The surface this binder covers on its target, a bacterial MIP18 family-like domain-containing protein, is a patch of loops and helices where nonpolar side chains lie among charged ones. The binder, a 67-residue minibinder, meets it with two helices.

Target sequence: MEKREILEILKRVYDPDYVDQSIVDMGLVSEEDITIKDQEIQIAYGLTAPMCPFSAAIGLMIQYAIEKKLGLPVTVRLKEEHRQAGVMEEVLKDPQKCQELISKLHEFGIMERCVRL

Starting binder sequence: MSEEERERKIRRAIEFAQELGQPYLELLYRMAEEAERSGDPEAIREVRRDFRSFFRSIRRFIENMLN

Modelled complex:
């Protein structure tokens, strides 16, 4: 498993507001933002706006796409230059909260529209 | 879809958007208090821009869930 294989999966993940460009096409994540250690994948990603209320949703979609395709544990973090990185980290550390958010992303069709595997 | 089902979907979409946005809204309020305390006009302008961007994103996300 190589960083390029992970990047190809991420090319199938989209921001809900940008239906024609993946998060890779938009430059929100690149090969250098991917770390693979002991079969654990870590991904840093960016946002299109300085204060995006839905940054956690994008992170969860990244986790979902890679876990579904590769079956490996994935940790996501918002790049530190974004002021909301600390807030997003707290949301993503709560497993029950993440399950609730993932369930709602499916309910409203966001996951299906934005994760096009 | 019935009118009641449509209204329920709208309420659930608004609730979801509020749930996603609340932690960031709280951060914005803290940043606004700091900017006002500093008296720095650039910091105040930046916070106002951040509030506008935040609410525009909330509105757009709700619209995407309902379309």
């Amino acid at each position: 498993m190589e960083k390029r294989e992970i990047l190809e999966i991420l090319k199938r993940v989209y921001d809900p507001d940008y239906v024609d460009q993946s998060i890779v096409d938009m430059g929100l994540v690149s090969e250098e933002d991917i770390t693979i250690k002991d079969q654990e994948i870590q991904i840093a990603y960016g946002l299109t706006a300085p204060m995006c209320p839905f940054s956690a949703a994008i992170g969860l979609m990244i986790q979902y796409a890679i876990e579904k395709k590769l079956g490996l544990p994935v940790t996501v973090r918002l790049k530190e230059e974004h002021r909301q990185a600390g807030v997003m980290e707290e949301v993503l550390k709560d497993p029950q909260k993440c399950q609730e958010l993932i369930s709602k992303l499916h309910e409203f069709g966001i996951m299906e529209r934005c994760v096009r595997l | 879809m019935s009118e009641e089902e449509r209204e329920r979907k709208i309420r659930r979409a608004i609730e979801f958007a509020q749930e996603l946005g609340q932690p960031y809204l709280e951060l914005l309020y803290r940043m606004a208090e700091e900017a006002e305390r500093s008296g720095d006009p650039e910091a105040i302008r930046e916070v106002r821009r951040d509030f506008r961007s935040f609410f525009r994103s909330i509105r757009r996300f709700i619209e995407n869930m309902l379309n």

All structures and changes in binding here are predicted, not measured. Each mutant is made from the best design so far and compared with it, and mutations are always in the binder.

Does R12->H make this a weaker binder of the target?

Result: Not weaker, just about equivalent in the prediction. In helix 1, R12 forms a salt bridge with target E107, whereas histidine rests against target F108. The exchange seems even, and R12 stays.

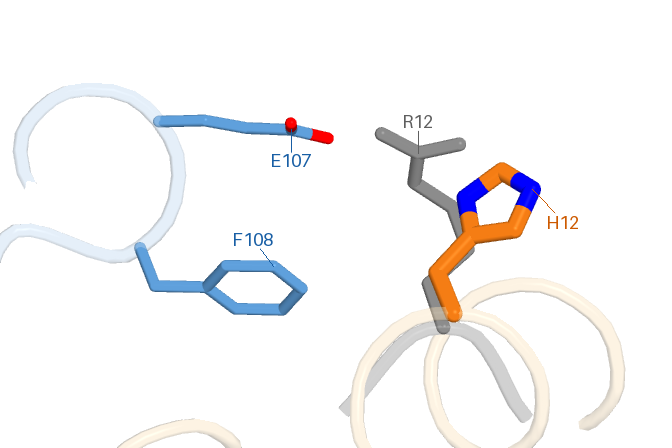
R12->H beside target E107 and F108, with the old side chain gray, the new one orange and target residues blue. In every panel, a dashed line is a polar contact in that particular model; the text follows the consensus of the predictions, so the two can differ.

What is the expected binding outcome of F16->Y?

Result: Probably diminished binding. F16, in helix 1, nestles among target L101, K104, L105 and F108. The mutant cannot be placed reliably, so it is only an inference that this largely nonpolar site disfavors a hydroxyl.

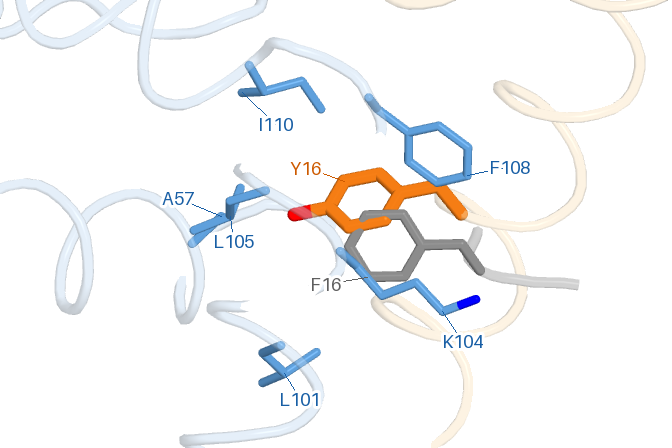
F16->Y among target L101, K104, L105 and F108.

In short, what effect should E36->L have on binding?

Result: It is expected to enhance binding, and is kept. Neither side chain at this helix 1 position touches the target consistently. Binder N64 gains contact with target P16, but the contacts offer no clear explanation.

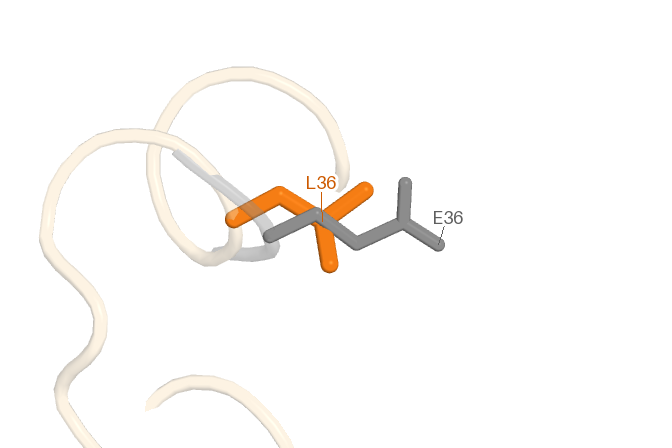
E36->L, with no target residue near enough to draw.

How does A13->L + F61->L fare against the best design so far?

Result: It is predicted to fare about equally, and is not kept. Position 13 still touches target F108, while L61 in helix 2 retains target F54 and adds I110. Both sites appear to tolerate another nonpolar side chain, at least together.

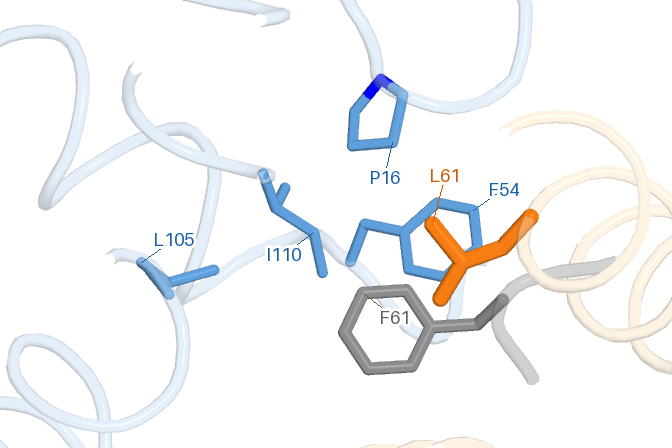
F61->L near target P16, F54, L105 and I110.

Does L28->Y + R60->A weaken binding?

Result: Yes, the prediction is a weaker binder. Position 28 loses its packing against target M51, and position 60 its packing and salt bridge with target D17. Neither replacement finds a lasting partner, so either loss could be responsible.

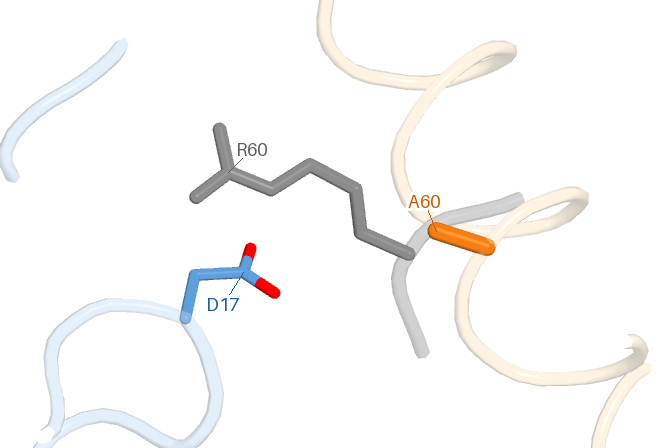
R60->A beside target D17.

What outcome is expected from L27->N + L28->Q + S53->G + S57->P?

Result: Probably greatly diminished binding. Originally both leucines touch target M51, and the serines touch target P50 and P53. The mutant has no dependable modelled position. Polar amides may spoil the nonpolar packing, while glycine and proline may destabilize helix 2.

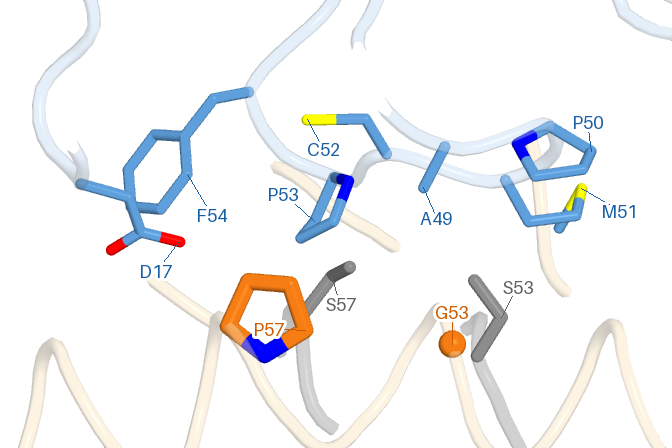
S53->G + S57->P beside target D17 and the loop from A49 to F54.

What is the expected effect of P23->E?

Result: It is expected to diminish binding sharply. In helix 1, proline's packing on target V91 gives way to a salt bridge with target K97, and binder K9 and A13 lose target F108. In this setting, the new charge pair apparently cannot repay the lost packing.

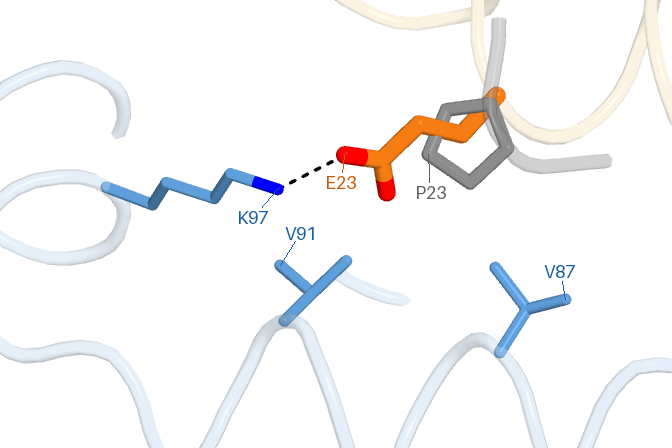
P23->E near target V87, V91 and K97.

How does M31->Q + N64->P compare with the best design so far?

Result: It fares worse in the prediction. Q31 hydrogen-bonds to target R83 but lets go of M51. In helix 2, P64 gives up asparagine's contact with target P16 and its hydrogen bonds to D17 and R113. Proline may also distort the helix, though the two mutations' effects cannot be separated.

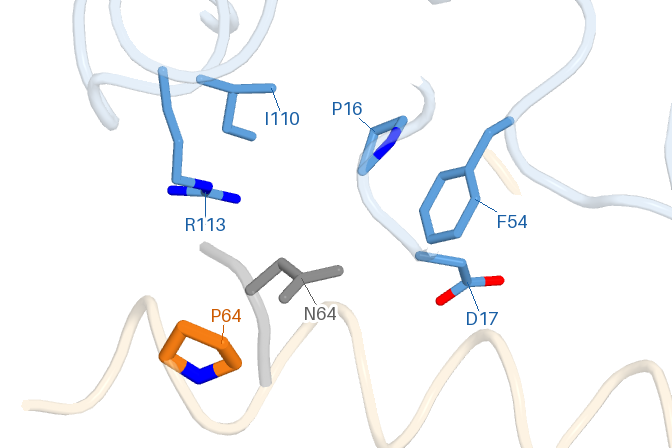
N64->P near target P16, D17 and R113.

Is the binder weaker with S57->D + I58->V?

Result: Not weaker; predicted to be stronger, in fact, and both mutations are kept. Both helix 2 positions still touch target P53, and D57 also reaches target F54. Yet D57 lies near the like charge of target D17, and binder R60 loses its salt bridge to that residue, so the contacts do not readily explain the gain.

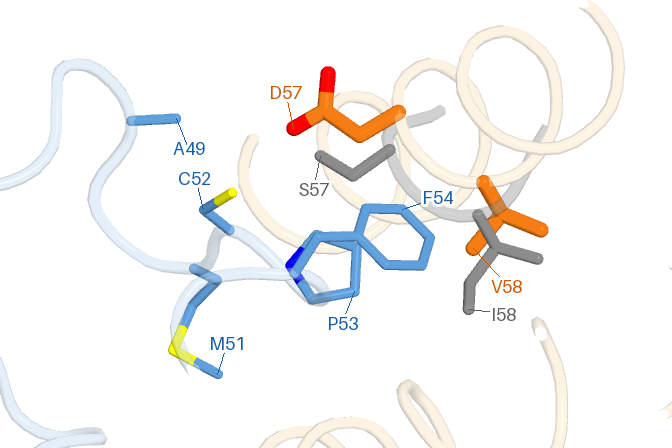
S57->D + I58->V beside target M51, P53 and F54.

What binding outcome is expected of M65->E?

Result: Probably much diminished binding. Near the end of helix 2, methionine lies against target F108 and I110, whereas glutamate pairs with target R113. Binder K9 and A13 also lose F108, suggesting that this design suffers from uncovering the nonpolar patch.

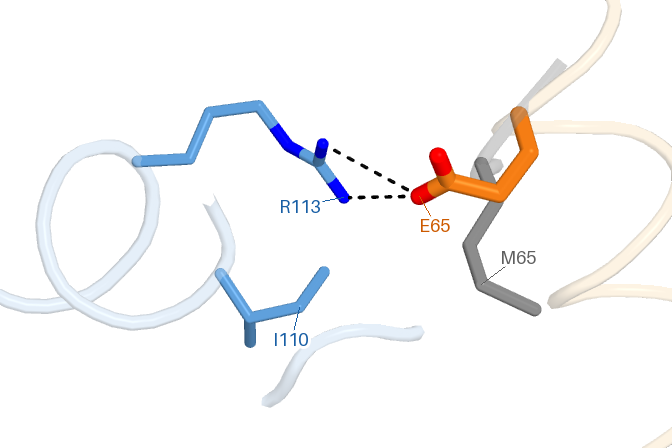
M65->E near target I110 and R113, with the old binder laid onto the new pose.

Briefly, how should Y24->T affect binding?

Result: It is expected to enhance binding greatly, and is kept. In helix 1, tyrosine touches target P53, Q84 and V87 and hydrogen-bonds to S55. Threonine instead fits against target M51 and Q84, hydrogen-bonding to the latter. Binder L20 gains target A57 and binder L27 gains target R83, so the smaller side chain may let the helix settle more snugly.

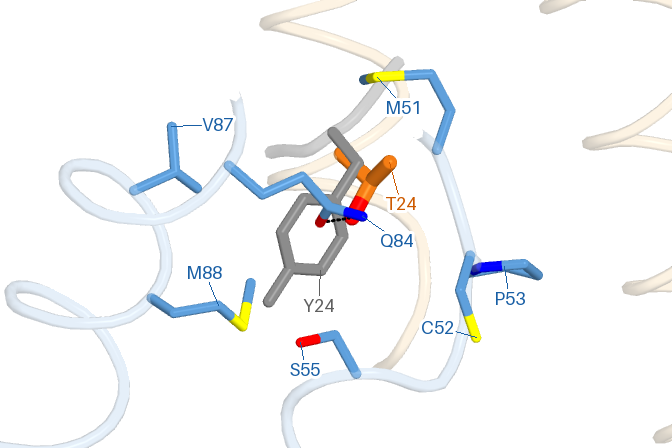
Y24->T among target M51, P53, S55, Q84 and V87.

How does D57->S fare against the best design so far?

Result: It is predicted to fare worse. Serine keeps the contact with target P53 and replaces the charge clash at target D17 with a hydrogen bond, which looks favorable locally. The cost may lie elsewhere, as binder K9 loses target F108 and binder E19 loses target K97. This single reversal supports keeping D57.

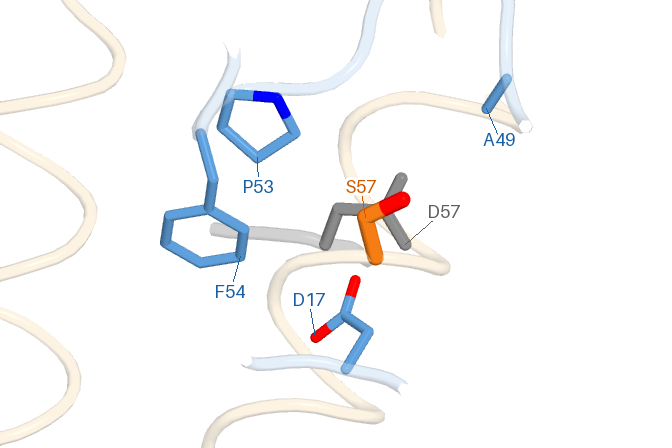
D57->S near target D17, A49, P53 and F54.

Does L20->M + L28->I + R30->Y + F61->R make a weaker binder?

Result: Yes, a far weaker one in the prediction. M20 and I28 retain their predecessors' partners, and Y30 makes no lasting contact. R61 gains salt bridges with target D15 and D17 but loses I110. Placing a charge against target P16 and F54 may be costly, though no mutant isolates it.

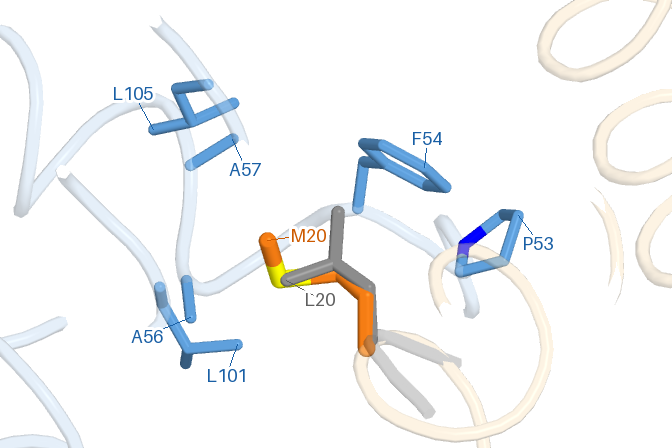
L20->M among target F54, A56, A57 and L101.

What is the expected outcome of L27->F + D57->S?

Result: Probably greatly diminished binding. F27 meets the same target residues as leucine, M51, R83, Q84 and V87, but binder K9 and A13 lose target F108. The bulkier ring may shift helix 1, although D57->S is already unfavorable alone and may share the blame.

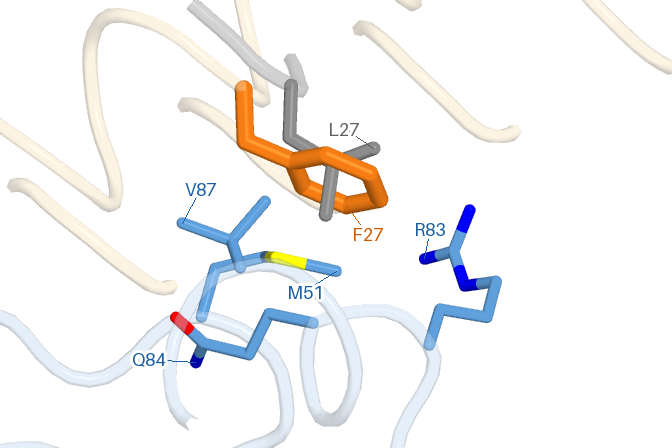
L27->F among target M51, R83, Q84 and V87.

What effect is expected from E19->I + L28->I + N64->V + M65->E?

Result: They are expected to enhance binding, and all four are kept. I19 gives up salt bridges with target K97 and K104, escapes the like charge of target E100, and lies against K104 and F108. I28 still touches target M51. V64 trades hydrogen bonds for packing on target D17 and V19, and E65 pairs with target R113.

M65->E alone is strongly unfavorable in an earlier design. Perhaps I19 now makes up for methionine's lost cover of target F108, but no single mutation can take the credit.

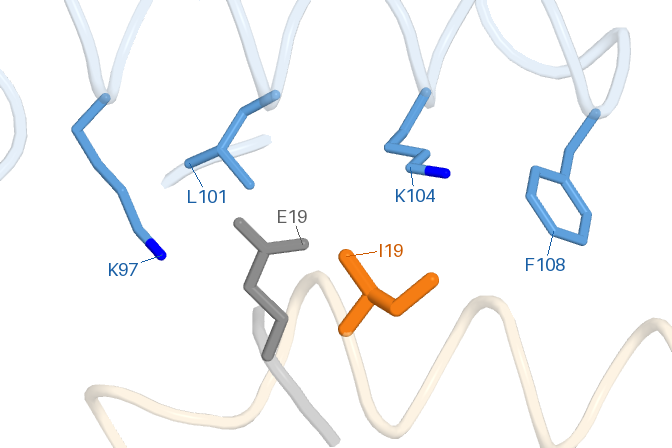
E19->I near target K97, L101, K104 and F108.

How does I19->M + V64->L compare with the best design so far?

Result: It is predicted to fare far worse. M19 exchanges target F108 for L101, L64 loses target V19, and binder F16 loses target F54. Compact, beta-branched side chains may fit better at one or both positions.

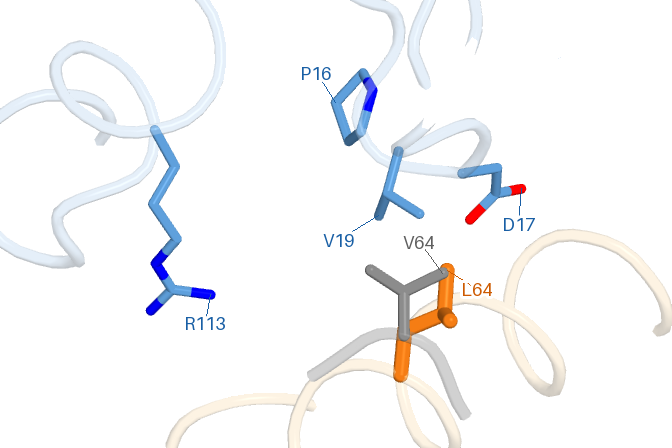
V64->L near target P16, D17, V19 and R113.

Does M31->F weaken binding?

Result: Not weaker, just about equivalent as modelled, so M31 stays. Both side chains reach from helix 1 to target M51 and R83, and the ring seems to add nothing.

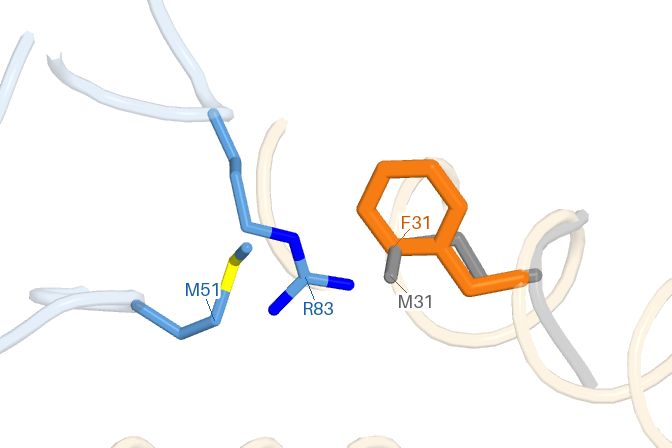
M31->F beside target M51 and R83.

What binding outcome is expected from P23->E + M31->D?

Result: Probably unchanged binding, and the pair is not kept. D31 loses target M51 and only grazes R83. E23 again pairs with target K97, but now also lies against V87 and V91. That retained packing may be why glutamate is tolerated here, unlike before.

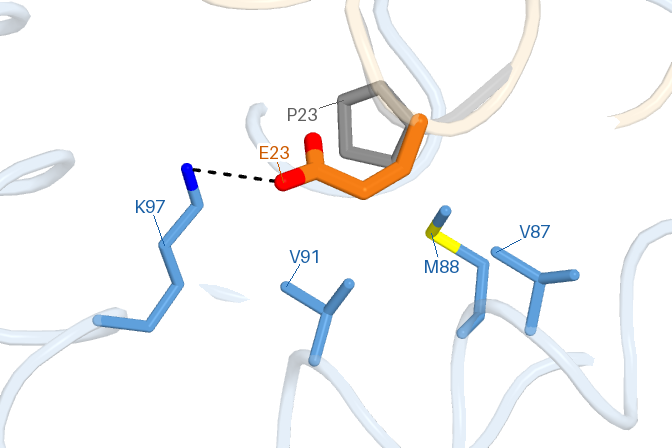
P23->E near target V87, M88, V91 and K97.

What should E15->D + F16->M + R60->M + E65->D do to binding?

Result: They are expected to diminish it. Binder D15 loses target F108, while M16 keeps F108 but loses target F54, L105 and I110. M60 drops the hydrogen bond to the backbone of target D17, and D65 preserves the salt bridge with target R113. Losing the aromatic ring is a plausible cause, though it is not isolated here.

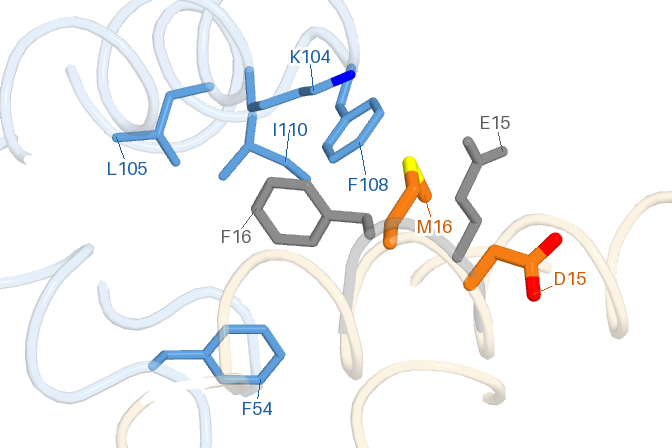
E15->D + F16->M near target F54, L105, F108 and I110.

The best design overall carries E19->I + Y24->T + L28->I + E36->L + S57->D + I58->V + N64->V + M65->E and is predicted to bind far better than the start, with a confidently modelled interface.

Final binder sequence: MSEEERERKIRRAIEFAQILGQPTLELIYRMAEEALRSGDPEAIREVRRDFRSFFRDVRRFIEVELN

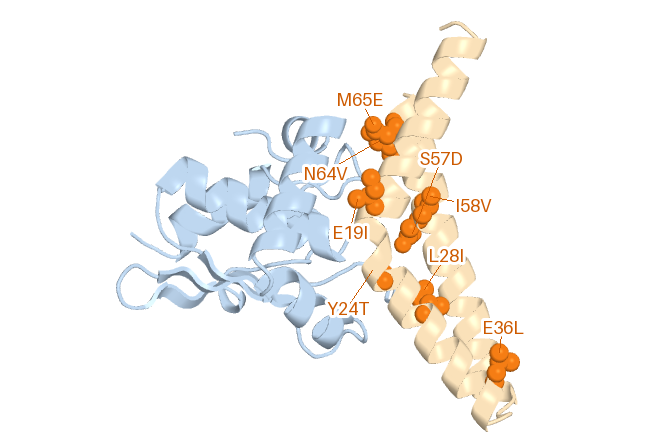
The final complex, with the target pale blue, the binder pale orange and side chains that differ from the start as orange spheres.

Against this target, the predictions favor a largely nonpolar face on helix 1. Phenylalanine at binder position 16 covers target F54, L105, F108 and I110, supported by isoleucine at 19 and leucine at 20. Position 24 favors the small, hydrogen-bonding threonine against target M51 and Q84, the largest predicted gain from a single mutation. Binder L27, I28 and M31 complete the packing around target M51, and binder E46 and D50 pair with target R83. Leucine at 36 also helps, without steady contact.

On helix 2, the predictions favor binder F54, D57 and V58 over target P53, with aspartate preferred to serine despite the nearby like charge. Binder R60 and V64 meet the loop around target D17, a nonpolar side chain at 61 covers target F54 and I110, and binder E65 pairs with target R113.

The predictions disfavor tyrosine at 16, and also the combinations that put proline or glycine in helix 2, polar or bulkier side chains at 27 and 28, arginine at 61, or methionine at 19 with leucine at 64. Glutamate at 23 or 65 depends on its surroundings, and appears acceptable only when the neighboring nonpolar surface of the target stays covered.